Q: The target is the probable bacterial chemoreceptor glutamine deamidase CheD: MKQTHVLGLSEWAVSNSPGEIICFGLGSCVGVFLYDKFKRIGAGAHIMTPSDKCGGFNIITAMISEMLLLGSQPLTIRARLVGGANIFSMESYCIGKRNVDSVKKDLKKMRILIESEDLGGNESRTARLNISTGELIVSTPQQKFHNHINN

The starting minibinder is: IERQLKELIEDKKVRDAYFEKYIGEYVKGDPEKYREVFLSFAEDLLPVVESGASLQEVIRFLREKARSINGDVEVIQVIANFFLDAYFLYN

Computed backbone of the complex, before any changes:
Amino acid sequence: MKQTHVLGLSEWAVSNSPGEIICFGLGSCVGVFLYDKFKRIGAGAHIMTPSDKCGGFNIITAMISEMLLLGSQPLTIRARLVGGANIFSMESYCIGKRNVDSVKKDLKKMRILIESEDLGGNESRTARLNISTGELIVSTPQQKFHNHINN
Amino acid sequence: IERQLKELIEDKKVRDAYFEKYIGEYVKGDPEKYREVFLSFAEDLLPVVESGASLQEVIRFLREKARSINGDVEVIQVIANFFLDAYFLYN
């Protein structure tokens, strides 16, 4: 039975069951997708703010810890990042970049390789991870699927 | 952010322009429903901001309001994300 994990603001999920993990309409937020292709374990998070402003709780650390509990290893986890846009196209609006920098710092500290990025720009993005296949599809409102698979 | 929210609430022409620019391309049907959803986010967020809510309280409010609305989940999430980005820009 397939399950869909739609991630709202600050939500995250880890699953090794067939289904999808989806972040809709990412603006300045960063969709962080983790996948272990050997164990077929997927995770996603809808990150709103740099981790140093989260009062000690770190979603990226929590996701990785749960993947390890399901049998993954840091060497086989790959990260794919989506979002961090400046949807208002204003030079002073830098929150998306700050979110991206924070996420990358956390992943580097945990020694997780980032294998793809679809970041920045001025368009919001929807990202869908298929847990069974590891396929990540990124789309925008003008349509055009950007397939960021590296299984 | 209060001034921007009040403008969206009070001026339908401005509200519709923002809706069409940032939300409209996601809407597959029933655009008037989602214009009303867009308005309701502004209406309900204004008192939250006026009360001096923290960023975390604003995030919780937006997440919970999005969950309470039946409809196209993508459009509703895009609307919630729009208001979060507007909050970041003007606050």

A: All structures and outcomes here come from predictions, not measurements.

Q: Binder Asn81 hydrogen-bonds to the backbone of target Phe24 and Gly25. How is binding affected by lysine in its place?

A: Very negatively, in the prediction. No reliable binding pose emerges. Lysine is probably too long to reproduce those backbone bonds.

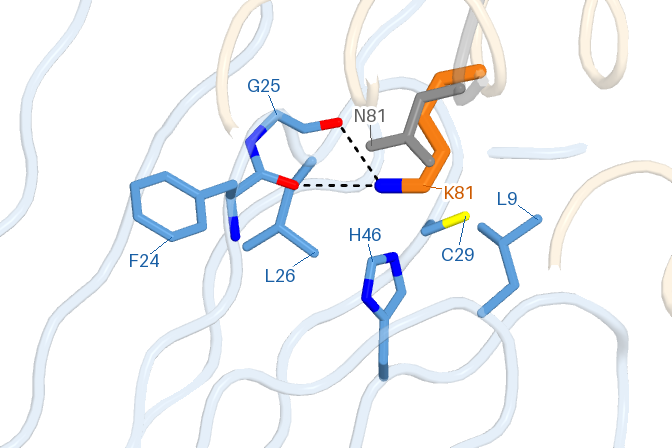
Lysine (orange) replaces Asn81 (gray), with target residues including Phe24 and Gly25 in blue. Only one of the repeated predictions is pictured each time, with dashes for its possible hydrogen bonds; the description keeps to bonds found in a majority of the models.

Q: Binder Ile59 rests against target Met48. Is arginine in its place a help, a hindrance, or neither?

A: A predicted hindrance. Arginine touches target Leu9 and Met48 and hydrogen-bonds to Ser10, but binder Asp85 loses a backbone hydrogen bond to target Tyr93. A large, charged residue may suit this greasy patch poorly.

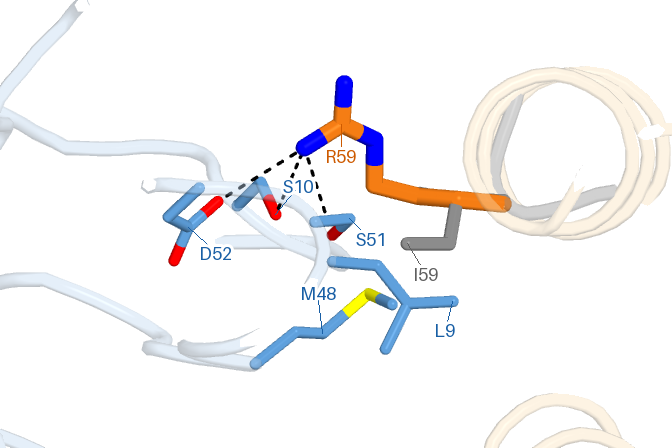
Arginine replaces Ile59, with target Leu9, Ser10 and Met48.

Q: Binder Asp85 hydrogen-bonds to target Ser28 and Tyr93 and lies against Ile87 and Phe88. How do you rate isoleucine in its place?

A: Very harmful, most likely: the modelled complex has no dependable pose. Isoleucine's side chain cannot accept hydrogen bonds, which probably removes an anchor.

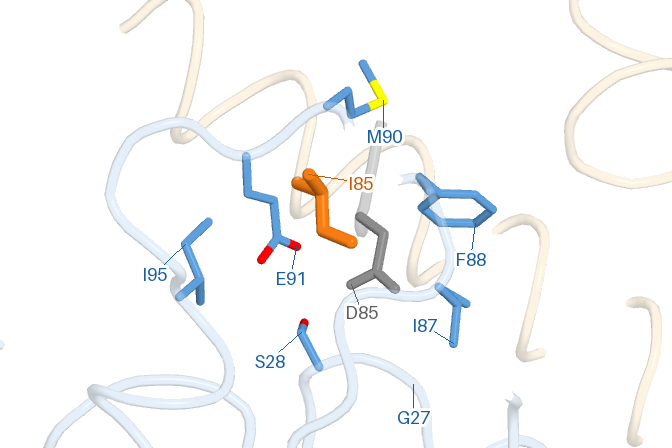
Isoleucine replaces Asp85, with target Ser28, Ile87 and Phe88.

Q: Binder Tyr22 leans on target Phe88. Does threonine in its place make the binder stick better?

A: No, predicted binding is worse. Threonine makes no lasting contact, presumably being too short, although binder Arg63 gains a hydrogen bond to target Ser10.

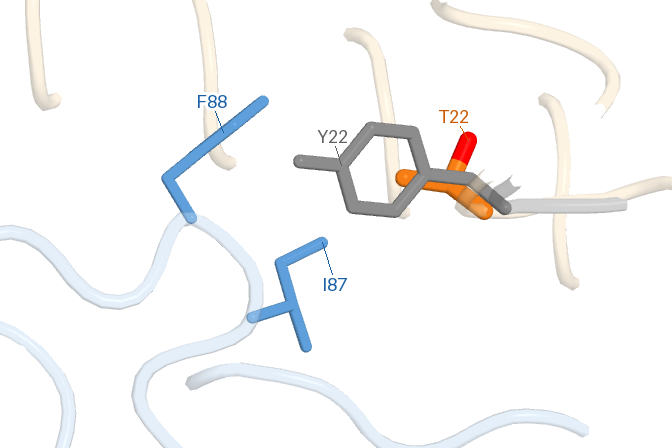
Threonine replaces Tyr22, with target Ile87 and Phe88.

Q: Binder Leu89 nestles against target Phe88, Met90 and Tyr93. Does tryptophan in its place weaken binding?

A: Yes, it is predicted to. Tryptophan keeps those partners, while binder Phe88 picks up target Thr49 and binder Asp85 stops packing against target Tyr93. These changes offer no clear explanation, though the ring may be too bulky.

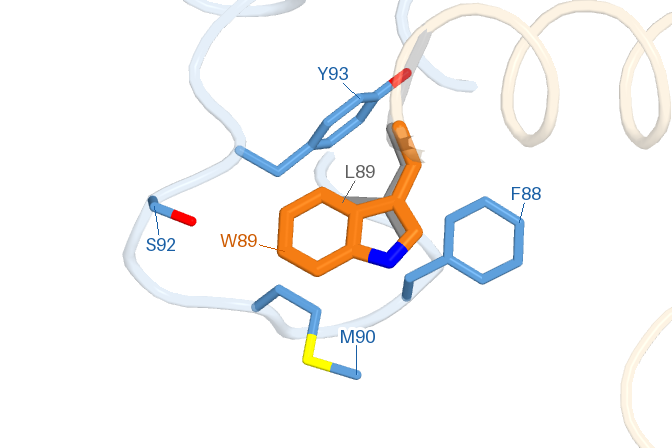
Tryptophan replaces Leu89, with target Phe88, Met90 and Tyr93.

Q: Binder Ala86, in the fifth helix, also touches target Phe88. How does leucine in its place affect binding?

A: Positively, by prediction, so this mutant becomes the best design so far. Leucine probably covers the same aromatic ring more fully. Binder Tyr22 also gains contact with target Ile87, and binder Glu25 with target Gln142.

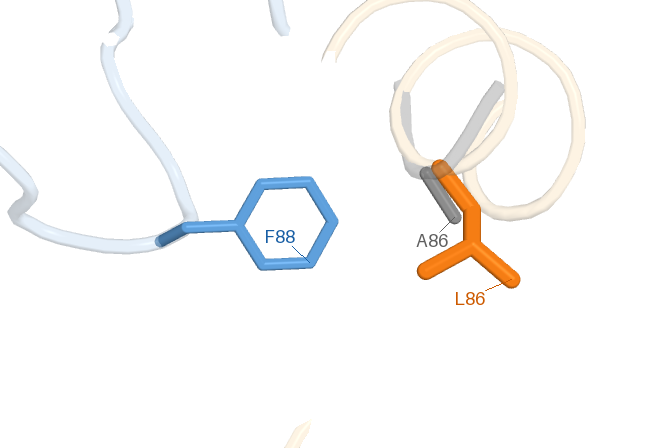
Leucine replaces Ala86, with target Phe88.

Q: In that design, the binder's own Phe88 meets target Thr49, Tyr93 and Ile95. What is your verdict on leucine in its place?

A: A predicted help, and the mutation is carried forward alongside Leu86. Leucine keeps target Tyr93 and Ile95 but gives up Thr49, and binder Asp85 loses its packing against Tyr93. The contacts don't explain the gain; perhaps the smaller side chain fits more easily.

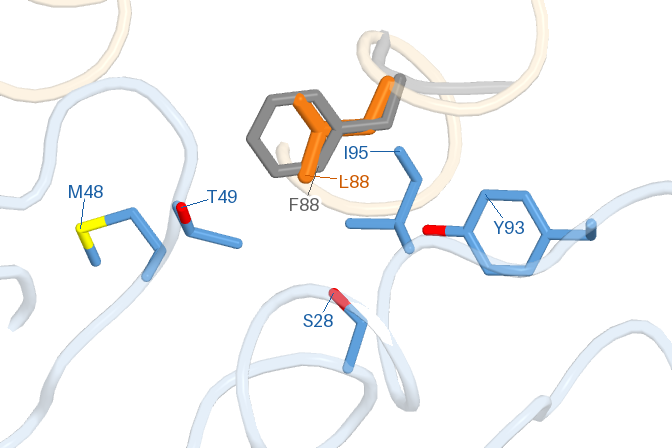
Leucine replaces binder Phe88, with target Thr49, Tyr93 and Ile95.

Q: Binder Leu62, in the fourth helix, presses on target Leu9. How do you rate alanine in its place?

A: Very harmful, the prediction says. Alanine only grazes Leu9, and binder Val73 loses target Phe24. Binder Glu74's hydrogen bond to target Thr126 also goes, as does binder Asp85's packing against target Ser28. The leucine seems to brace the wider interface.

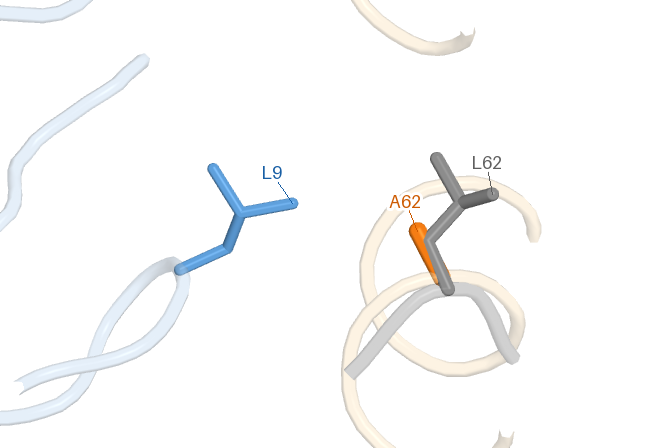
Alanine replaces Leu62, with target Leu9.

Q: Back to binder Asn81 and its bonds to the backbone of target Phe24 and Gly25. Does glutamate in its place improve binding?

A: No, computed binding is far worse. The binder shifts, and glutamate lies against target Phe88 instead. Binder Tyr22 loses target Ile87, and binder Ile59 loses target Leu9. Longer, charged and unable to donate hydrogen bonds, this side chain probably cannot stand in for the amide.

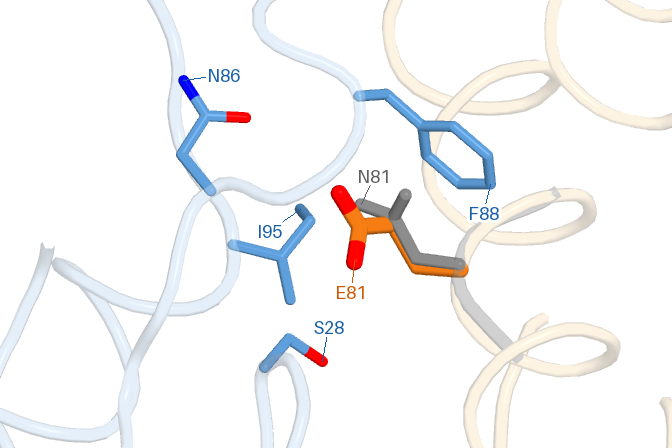
Glutamate replaces Asn81, with the old binder overlaid on the new pose and target Ser28, Asn86 and Phe88 shown.

Q: In the best design so far, Ile59 touches target Leu9 and Met48. Does alanine in its place weaken binding?

A: No, it strengthens predicted binding, and is kept with both new leucines. Alanine still reaches both partners, and binder Asp85 again packs against target Tyr93. Taken with the arginine mutant, this suggests that room here is limited.

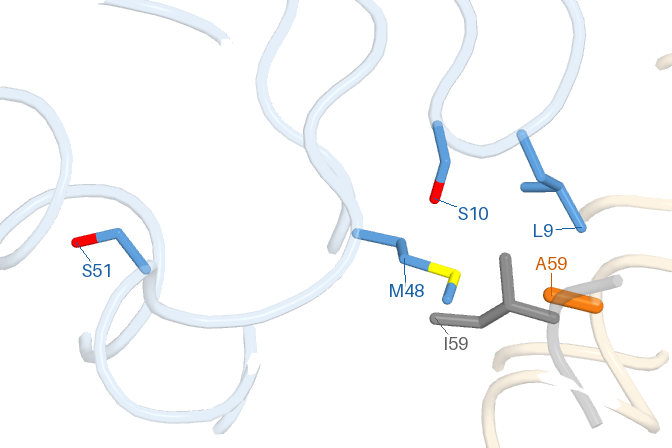
Alanine replaces Ile59, with target Leu9 and Met48.

Q: Binder Lys28 sits in a loop, without lasting target contact. How is binding affected by tyrosine in its place?

A: It isn't, really, in the prediction, so lysine stays. Tyrosine reaches target His148, but that contact apparently adds little.

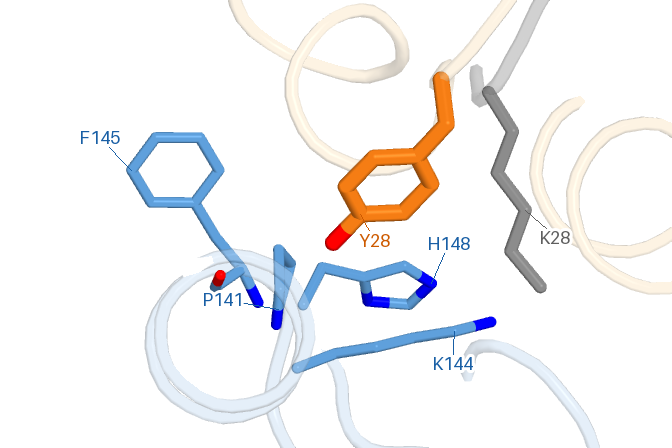
Tyrosine replaces Lys28, with target Phe145 and His148.

Q: Binder Asp85 still hydrogen-bonds to target Ser28 and Tyr93. Is valine in its place a help, a hindrance, or neither?

A: A severe predicted hindrance, leaving no trustworthy pose. As with isoleucine, a branched hydrocarbon seems unable to replace aspartate's polar bonds, despite the hydrophobic neighbors.

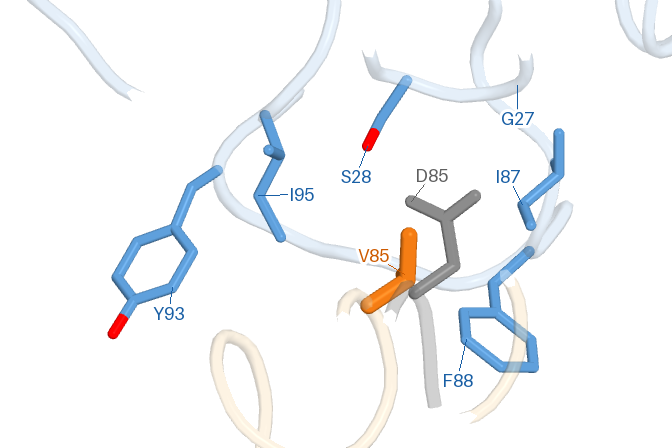
Valine replaces Asp85, with target Ser28, Phe88 and Tyr93.

Q: Binder Lys6, in the first helix, has no regular partner on the target. How do you rate arginine in its place?

A: Neutral, as modelled, and it is not kept. Arginine preserves the charge and likewise finds no partner, which probably explains why.

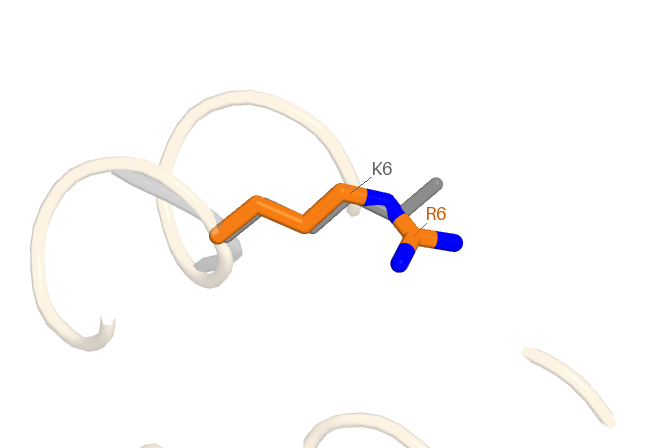
Arginine replaces Lys6, with no target residue near enough to show.

Q: Does histidine in place of Asn81, the binder's link to the backbone of target Phe24 and Gly25, make it stick better?

A: No, predicted binding is much worse. Histidine hydrogen-bonds to target His46 and the Gly25 backbone, and touches Leu9 and Cys29. Yet the Phe24 bond disappears, along with packing of binder Tyr22 on target Ile87 and binder Asp85 on target Ser28. The ring may crowd a site that suits asparagine.

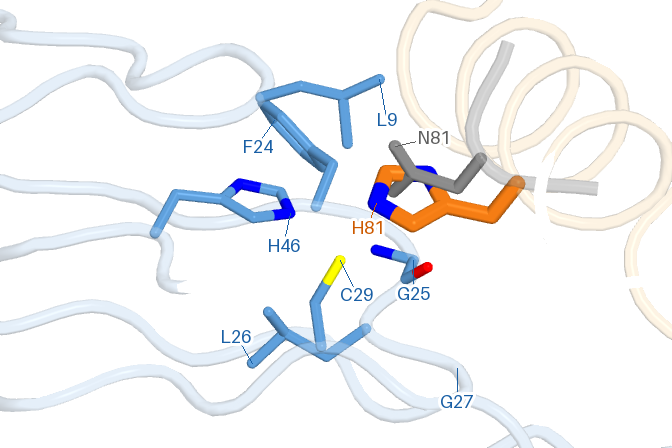
Histidine replaces Asn81, with target Leu9, Gly25, Cys29 and His46.

Q: Binder Val78 just brushes target Gly25. Does glutamine in its place weaken binding?

A: Yes, according to the prediction. Glutamine hydrogen-bonds to target Ser124, while binder Tyr26 loses its own bond to that serine. The new bond may displace a more useful one.

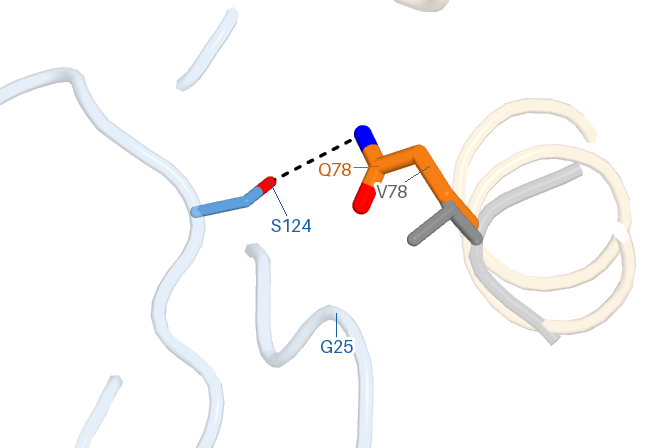
Glutamine replaces Val78, with target Gly25 and Ser124.

Q: Which design ranks best overall?

A: The one with alanine in place of Ile59 and leucine in place of both Ala86 and Phe88. It has a confidently modelled interface and is predicted to bind far better than the start.

Its sequence is: IERQLKELIEDKKVRDAYFEKYIGEYVKGDPEKYREVFLSFAEDLLPVVESGASLQEVARFLREKARSINGDVEVIQVIANFFLDLYLLYN

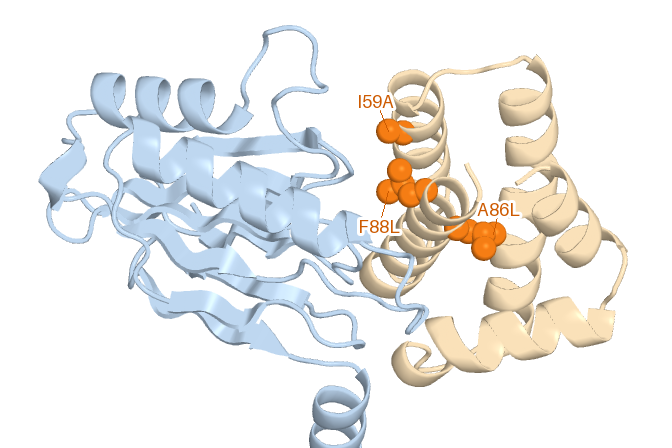
The whole final complex shows the target in pale blue, the binder in pale orange and the mutated side chains as orange spheres.

Q: What does this target want from a binder?

A: The predictions favor short polar anchors amid hydrophobic packing. On the binder's fifth helix, Asn81 bonds to the backbone of target Phe24 and Gly25, and Asp85 to target Ser28 and Tyr93. Binder Tyr22, Phe82, Leu86 and Leu89 gather around target Phe88, while binder Ala59, Leu62 and Leu84 cover target Leu9.

Size preferences differ by binder position: leucine over alanine at 62 and 86, leucine over the aromatics tried at 88 and 89, tyrosine over threonine at 22, and a small residue at 59. The predictions argue against larger residues at 81, hydrophobic ones at 85, and competing with binder Tyr26 for target Ser124. An added contact does not by itself improve predicted binding, especially when it costs an existing hydrogen bond.